# Shaping a helical minibinder against ParE

Our target is the plasmid stabilization system protein ParE from Methylophilus rhizosphaerae. The site we are looking at is largely helical and combines hydrophobic side chains with acidic ones and neighboring loops.

Target sequence: MQVIFTQGAIDDLSDLKQSLKPELWKTTKKELEDKLKFIEKNPLAQPVPLELQDINSDFRQGLTRYCRIIYEVVEDNIYIYLICNQARDLNAVFFRRMSQHKI

Our starting binder has 67 residues: NEIKEYLKKFLMKLLNAVRKVYREIRRELRKAIKEGDEEAKELLEILDKIYEKVVDVIRELYRIVDN

Predicted structure:
């Protein structure tokens, strides 16, 4: 099973790097990498985010100290839709991501 | 503003339902292509175009409600 980054998720990483001080970015990057390795090996072990439970979706959430990784398993691939600060209003940003990608 | 939030959630549910129906039809068409059905290739192209149009309408509705 392969981890695939959407363009939105790639842009999210660039935004985080630009917005964080270098020391915090180094720590954040390491934690994201470790979580992504866990997701790659255990894609169904993570919970559905509370904000998305009522839309009957297969989206799952991996958490780090400062971030969320929102992903979906589709046709034996793991698509990373969103990497955001933990405090973001998920619904508006996520609607845009759901609508932009033909997955 | 509770009406706006309700409509936004409804549109997100609608989009997700459309995504699921699209994937089910796409899966059947891909299976038919694998089994040699040449017309399934054209039908898949049509499905993709229809999906994009439906998503565009839902996106526009969301934009209107969000304003």
């Amino acid at each position: 099973m392969q981890v695939i980054f959407t363009q939105g998720a790639i842009d999210d990483l660039s935004d985080l790097k630009q917005s964080l001080k270098p020391e915090l970015w180094k720590t954040t990057k390491k934690e994201l990498e470790d979580k992504l390795k866990f997701i790659e090996k255990n894609p169904l072990a993570q919970p559905v985010p509370l904000e998305l439970q009522d839309i009957n979706s297969d989206f799952r959430q991996g958490l780090t100290r400062y971030c969320r990784i929102i992903y979906e398993v589709v046709e034996d691939n793991i698509y990373i839709y969103l990497i955001c600060n933990q405090a973001r209003d998920l619904n508006a940003v996520f609607f845009r991501r759901m609508s932009q990608h033909k997955i | 503003n509770e009406i706006k939030e309700y409509l936004k959630k409804f549109l997100m549910k609608l989009l997700n339902a459309v995504r699921k129906v699209y994937r089910e039809i796409r899966r059947e068409l891909r299976k038919a292509i694998k089994e040699g059905d040449e017309e399934a290739k054209e039908l898949l192209e049509i499905l993709d175009k229809i999906y994009e149009k439906v998503v565009d309408v839902i996106r526009e509705l969301y934009r209107i409600v969000d304003n």

Nothing here comes from a binding experiment; both the structures and the outcomes are computed predictions. Every change is made in the binder, and we compare each mutant with the parent, the best design so far.

## Y to L at position 51, E to R at position 52

This pair is predicted to be damaging. On the binder's second helix, Y51 rests against target K102 and E52 forms a salt bridge with it. Arginine could repel that lysine, but the mutant cannot be placed reliably, so we keep the parent.

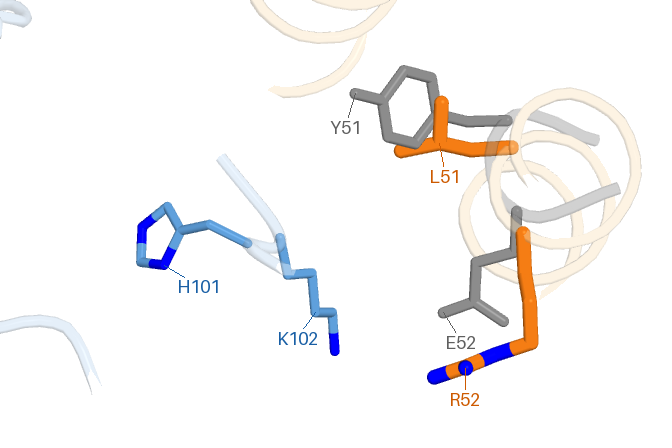
Y to L at position 51 and E to R at position 52 near target H101 and K102, with old side chains gray, new ones orange and target residues blue. Only one of the repeated predictions is pictured each time, with dashes for its possible hydrogen bonds; the text counts only contacts that most of the models share.

## N to L at position 16, E to D at position 52

Together these are predicted to be advantageous. On the first helix, N16 hydrogen-bonds to the target backbone at I55 and N56; leucine instead meets target F59 and F94, plausibly a better match for those greasy rings. Binder D52 trades the salt bridge to target K102 for a hydrogen bond to H101. We cannot divide the credit, and both changes enter the parent.

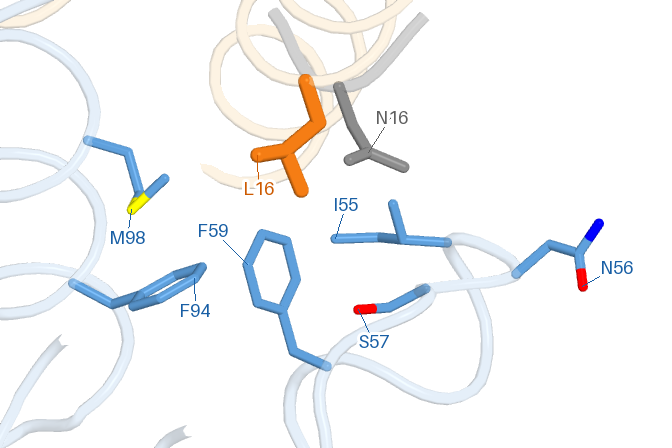
N to L at position 16, with target I55, N56, F59 and F94.

## L to S at position 15, Y to L at position 51

We get a mutant in which the changes are predicted to be damaging. Binder L15 covers target F95, M98 and S99, whereas small, polar serine reaches only F95. Binder L51 touches target K102, but lost hydrophobic cover may outweigh that. The parent stays.

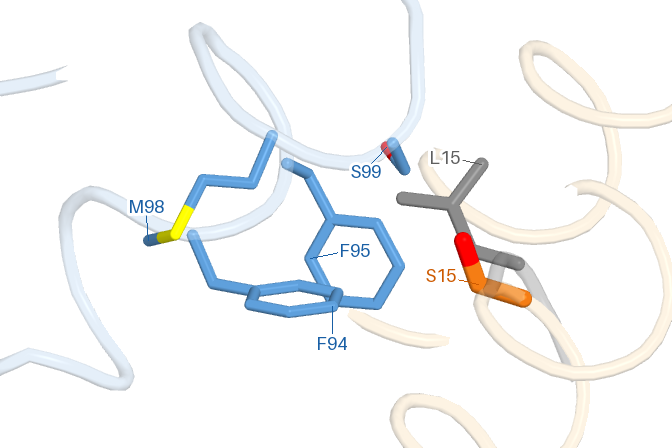
L to S at position 15, with target F95, M98 and S99.

## R to H at position 23

Histidine here is predicted to be damaging, and we drop it. Binder R23 forms a salt bridge with target E72. Shorter and mostly uncharged, histidine finds no lasting partner.

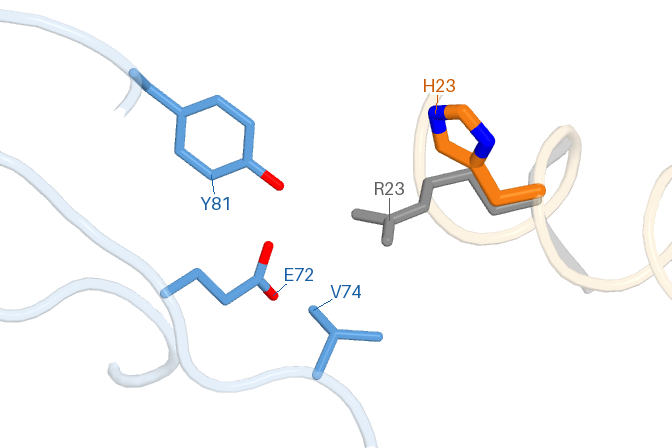
R to H at position 23, with target E72, V74 and Y81.

## M to Y at position 12, Y to D at position 62

The combination is predicted to be severely damaging, with no dependable binding mode. Binder M12 nestles among target I55, N91, F94 and F95, and binder Y62 leans on F95. A rigid ring may crowd the first spot, while aspartate offers little to the second. Neither is kept.

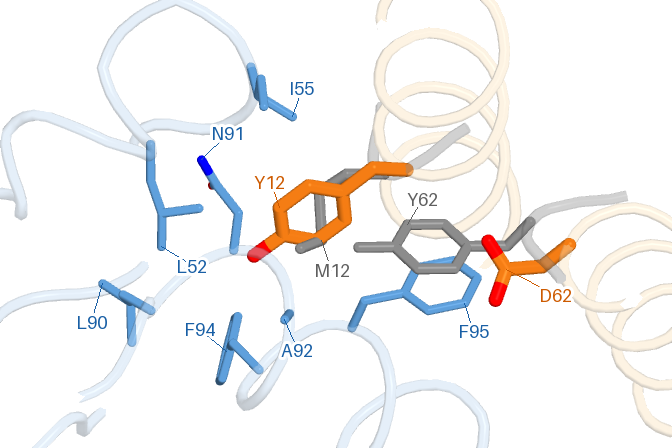
M to Y at position 12 and Y to D at position 62, with target I55, N91, F94 and F95.

## L to V at position 15

Valine is predicted to be damaging, so leucine remains. The shorter side chain still touches target F95 and S99 but loses M98, suggesting that reach matters as well as hydrophobicity.

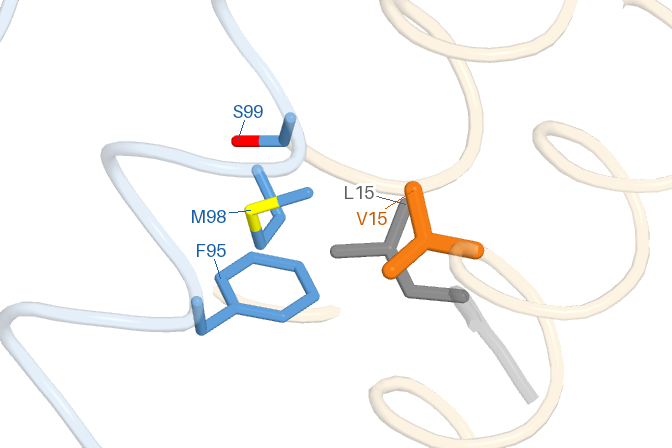
L to V at position 15, with target F95, M98 and S99.

## L to V at position 16, R to L at position 26

These changes are predicted to be damaging, and we discard them. Binder V16 touches target I55 instead of F59 and F94. Binder R26 only grazes target I103, so losing that contact seems the smaller cost.

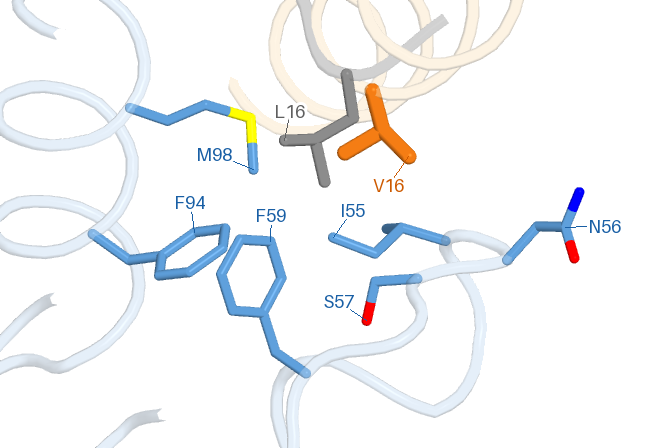
L to V at position 16, with target I55, F59 and F94.

## L to W at position 11, L to V at position 15

This pairing is predicted to be very damaging, and the complex becomes uncertain. Binder L11 just brushes target F95. Since valine at 15 costs less alone, bulky tryptophan probably adds to the harm. We retain the parent.

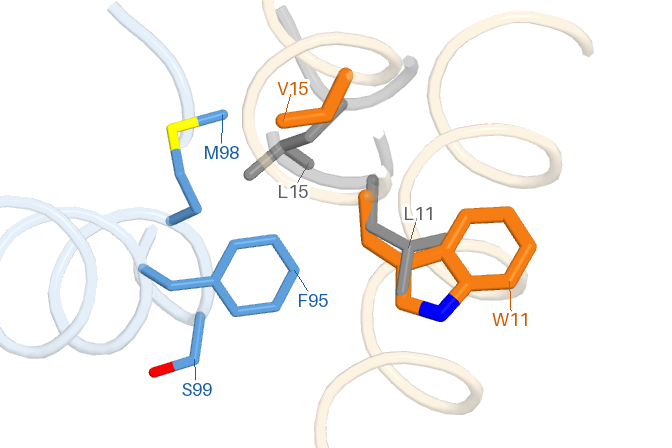
L to W at position 11 and L to V at position 15, with target F95, M98 and S99.

## L to W at position 15, R to Y at position 19

Two aromatics are predicted to be heavily damaging and are set aside, with no credible placement. Binder R19 lies along target F59 and M98, pairs with E72 and hydrogen-bonds to Y81. Tyrosine lacks its charge, and tryptophan may overfill the space at binder position 15.

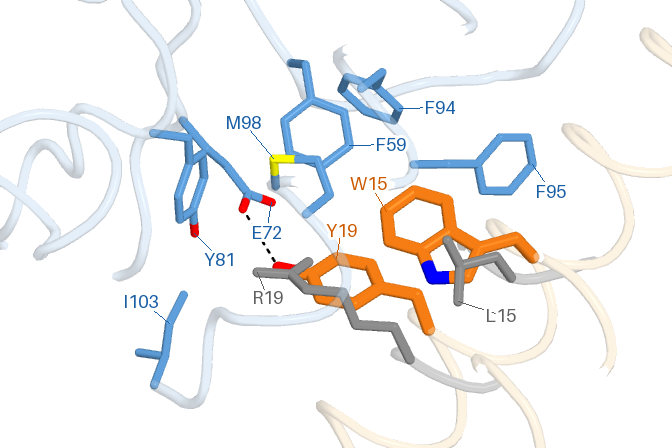
L to W at position 15 and R to Y at position 19, with target E72, Y81, F95 and M98.

## R to E at position 19, R to K at position 59

The double change is predicted to be strongly damaging. Glutamate would put a negative charge near target E72, while lysine might disturb binder R59's hydrogen bond to the backbone of target S99. Without a trustworthy complex these remain inferences, and both arginines stay.

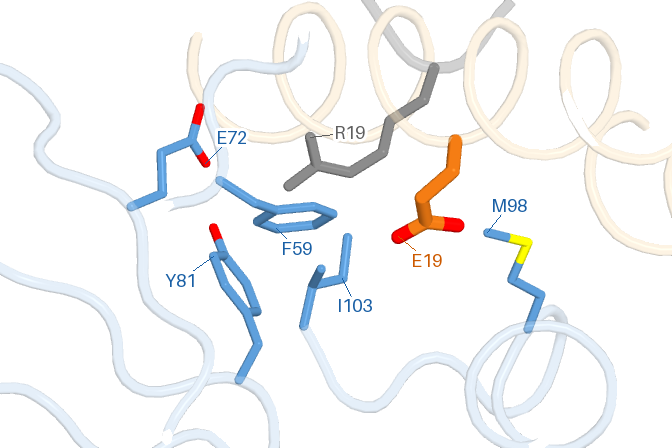
R to E at position 19, with target F59, E72 and Y81.

## V to H at position 55, D to E at position 56

Jointly, these are predicted to be damaging. Histidine keeps valine's contact with target S99 and adds a hydrogen bond to the M98 backbone; binder position 56 stays disengaged. However, binder L15 loses target S99 and binder M12 loses target I55, hinting at a poorer overall fit. We pass on both.

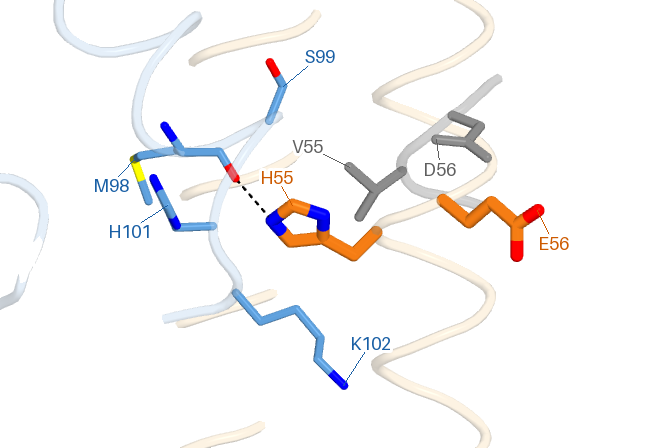
V to H at position 55 and D to E at position 56, with target M98, S99 and H101.

## K to V at position 13, D to W at position 52

Both together are predicted to be tolerated, leaving the parent in place. Valine touches target I55, as lysine does. Tryptophan gives up the hydrogen bond to target H101 but lies against it and Q100, which may compensate.

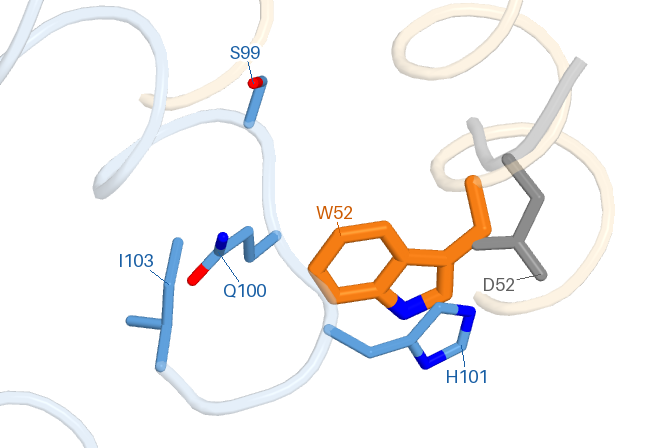
D to W at position 52, with target Q100 and H101.

## L to V at position 15, R to E at position 19

Here the effect is predicted to be severely damaging, and no convincing complex emerges. The loss exceeds that of valine alone, implicating the charge reversal beside target E72. Neither change survives.

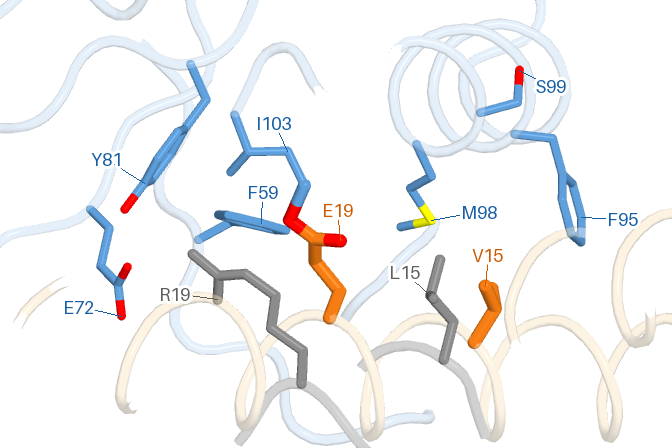
L to V at position 15 and R to E at position 19, with target E72, Y81, F95 and M98.

## L to F at position 16

Phenylalanine is predicted to be damaging. It keeps target F59 and F94 and adds L52, I55, S57 and M98. Yet binder M12 loses target I55, and binder L15 and V55 lose target S99. The ring may be wedging its neighbors away, so we keep leucine.

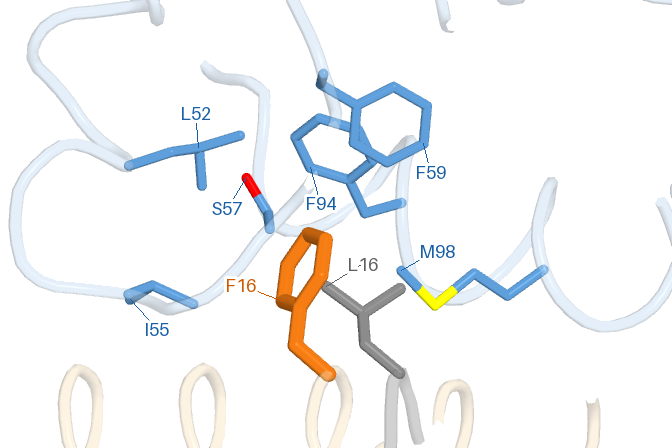
L to F at position 16, with target L52, I55, F59, F94 and M98.

## M to L at position 12

Leucine is predicted to be advantageous and joins the parent. It holds target I55, N91 and F95 but lets go of F94, while binder R59 gains contact with F95. Its compact shape may seat the helices better, though the contacts alone do not settle why.

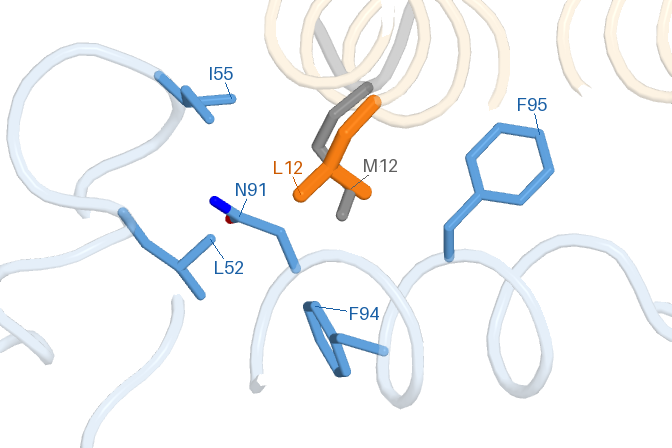
M to L at position 12, with target I55, N91, F94 and F95.

## L to V at position 11, K to R at position 20

These conservative changes are predicted to be tolerated. Valine settles against target F95, and arginine preserves lysine's salt bridge to target D58. With no clear gain, the parent stands.

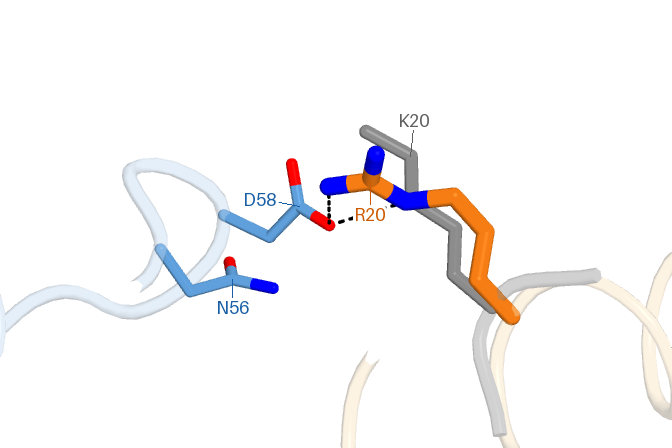
K to R at position 20, with target N56 and D58.

## V to L at position 55, Y to R at position 62

The two are predicted to be advantageous, and we keep both. Longer than valine, leucine reaches target H101 as well as S99. Arginine maintains tyrosine's contact with target F95 and adds a hydrogen bond to N91. Either could drive the gain, which comes despite binder R23 losing its salt bridge to target E72.

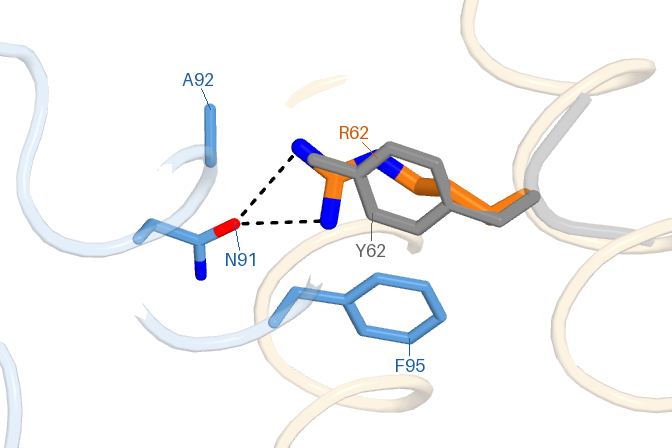
Y to R at position 62, with target N91, A92 and F95.

## What the predictions favor

That mutant is our best design, predicted to be far better than the start, with a confidently modelled interface. It carries the changes to L12, L16, D52, L55 and R62.

Final sequence: NEIKEYLKKFLLKLLLAVRKVYREIRRELRKAIKEGDEEAKELLEILDKIYDKVLDVIRELRRIVDN

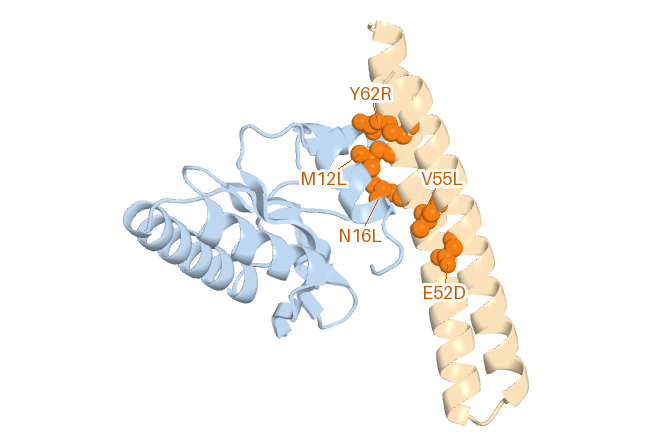
The final complex, with the target pale blue, the binder pale orange and side chains that differ from the start as orange spheres.

The predictions favor leucines at binder positions 12, 15 and 16, covering target I55, F59, F94, F95 and M98. Size seems to matter: mutants with smaller residues at 15 or 16, or aromatics at any of the three, all fare worse.

Around that core, they favor binder R19 facing target E72 and Y81, and a positive side chain at binder position 20 for target D58. On the second helix, binder L55 and R59 engage target S99, and binder R62 reaches target N91 and F95. Binder position 52 appears more flexible in its contact with target H101.

Above all, the predictions argue against an acid at binder position 19, and against extra bulk in the core that wins contacts at its neighbors' expense.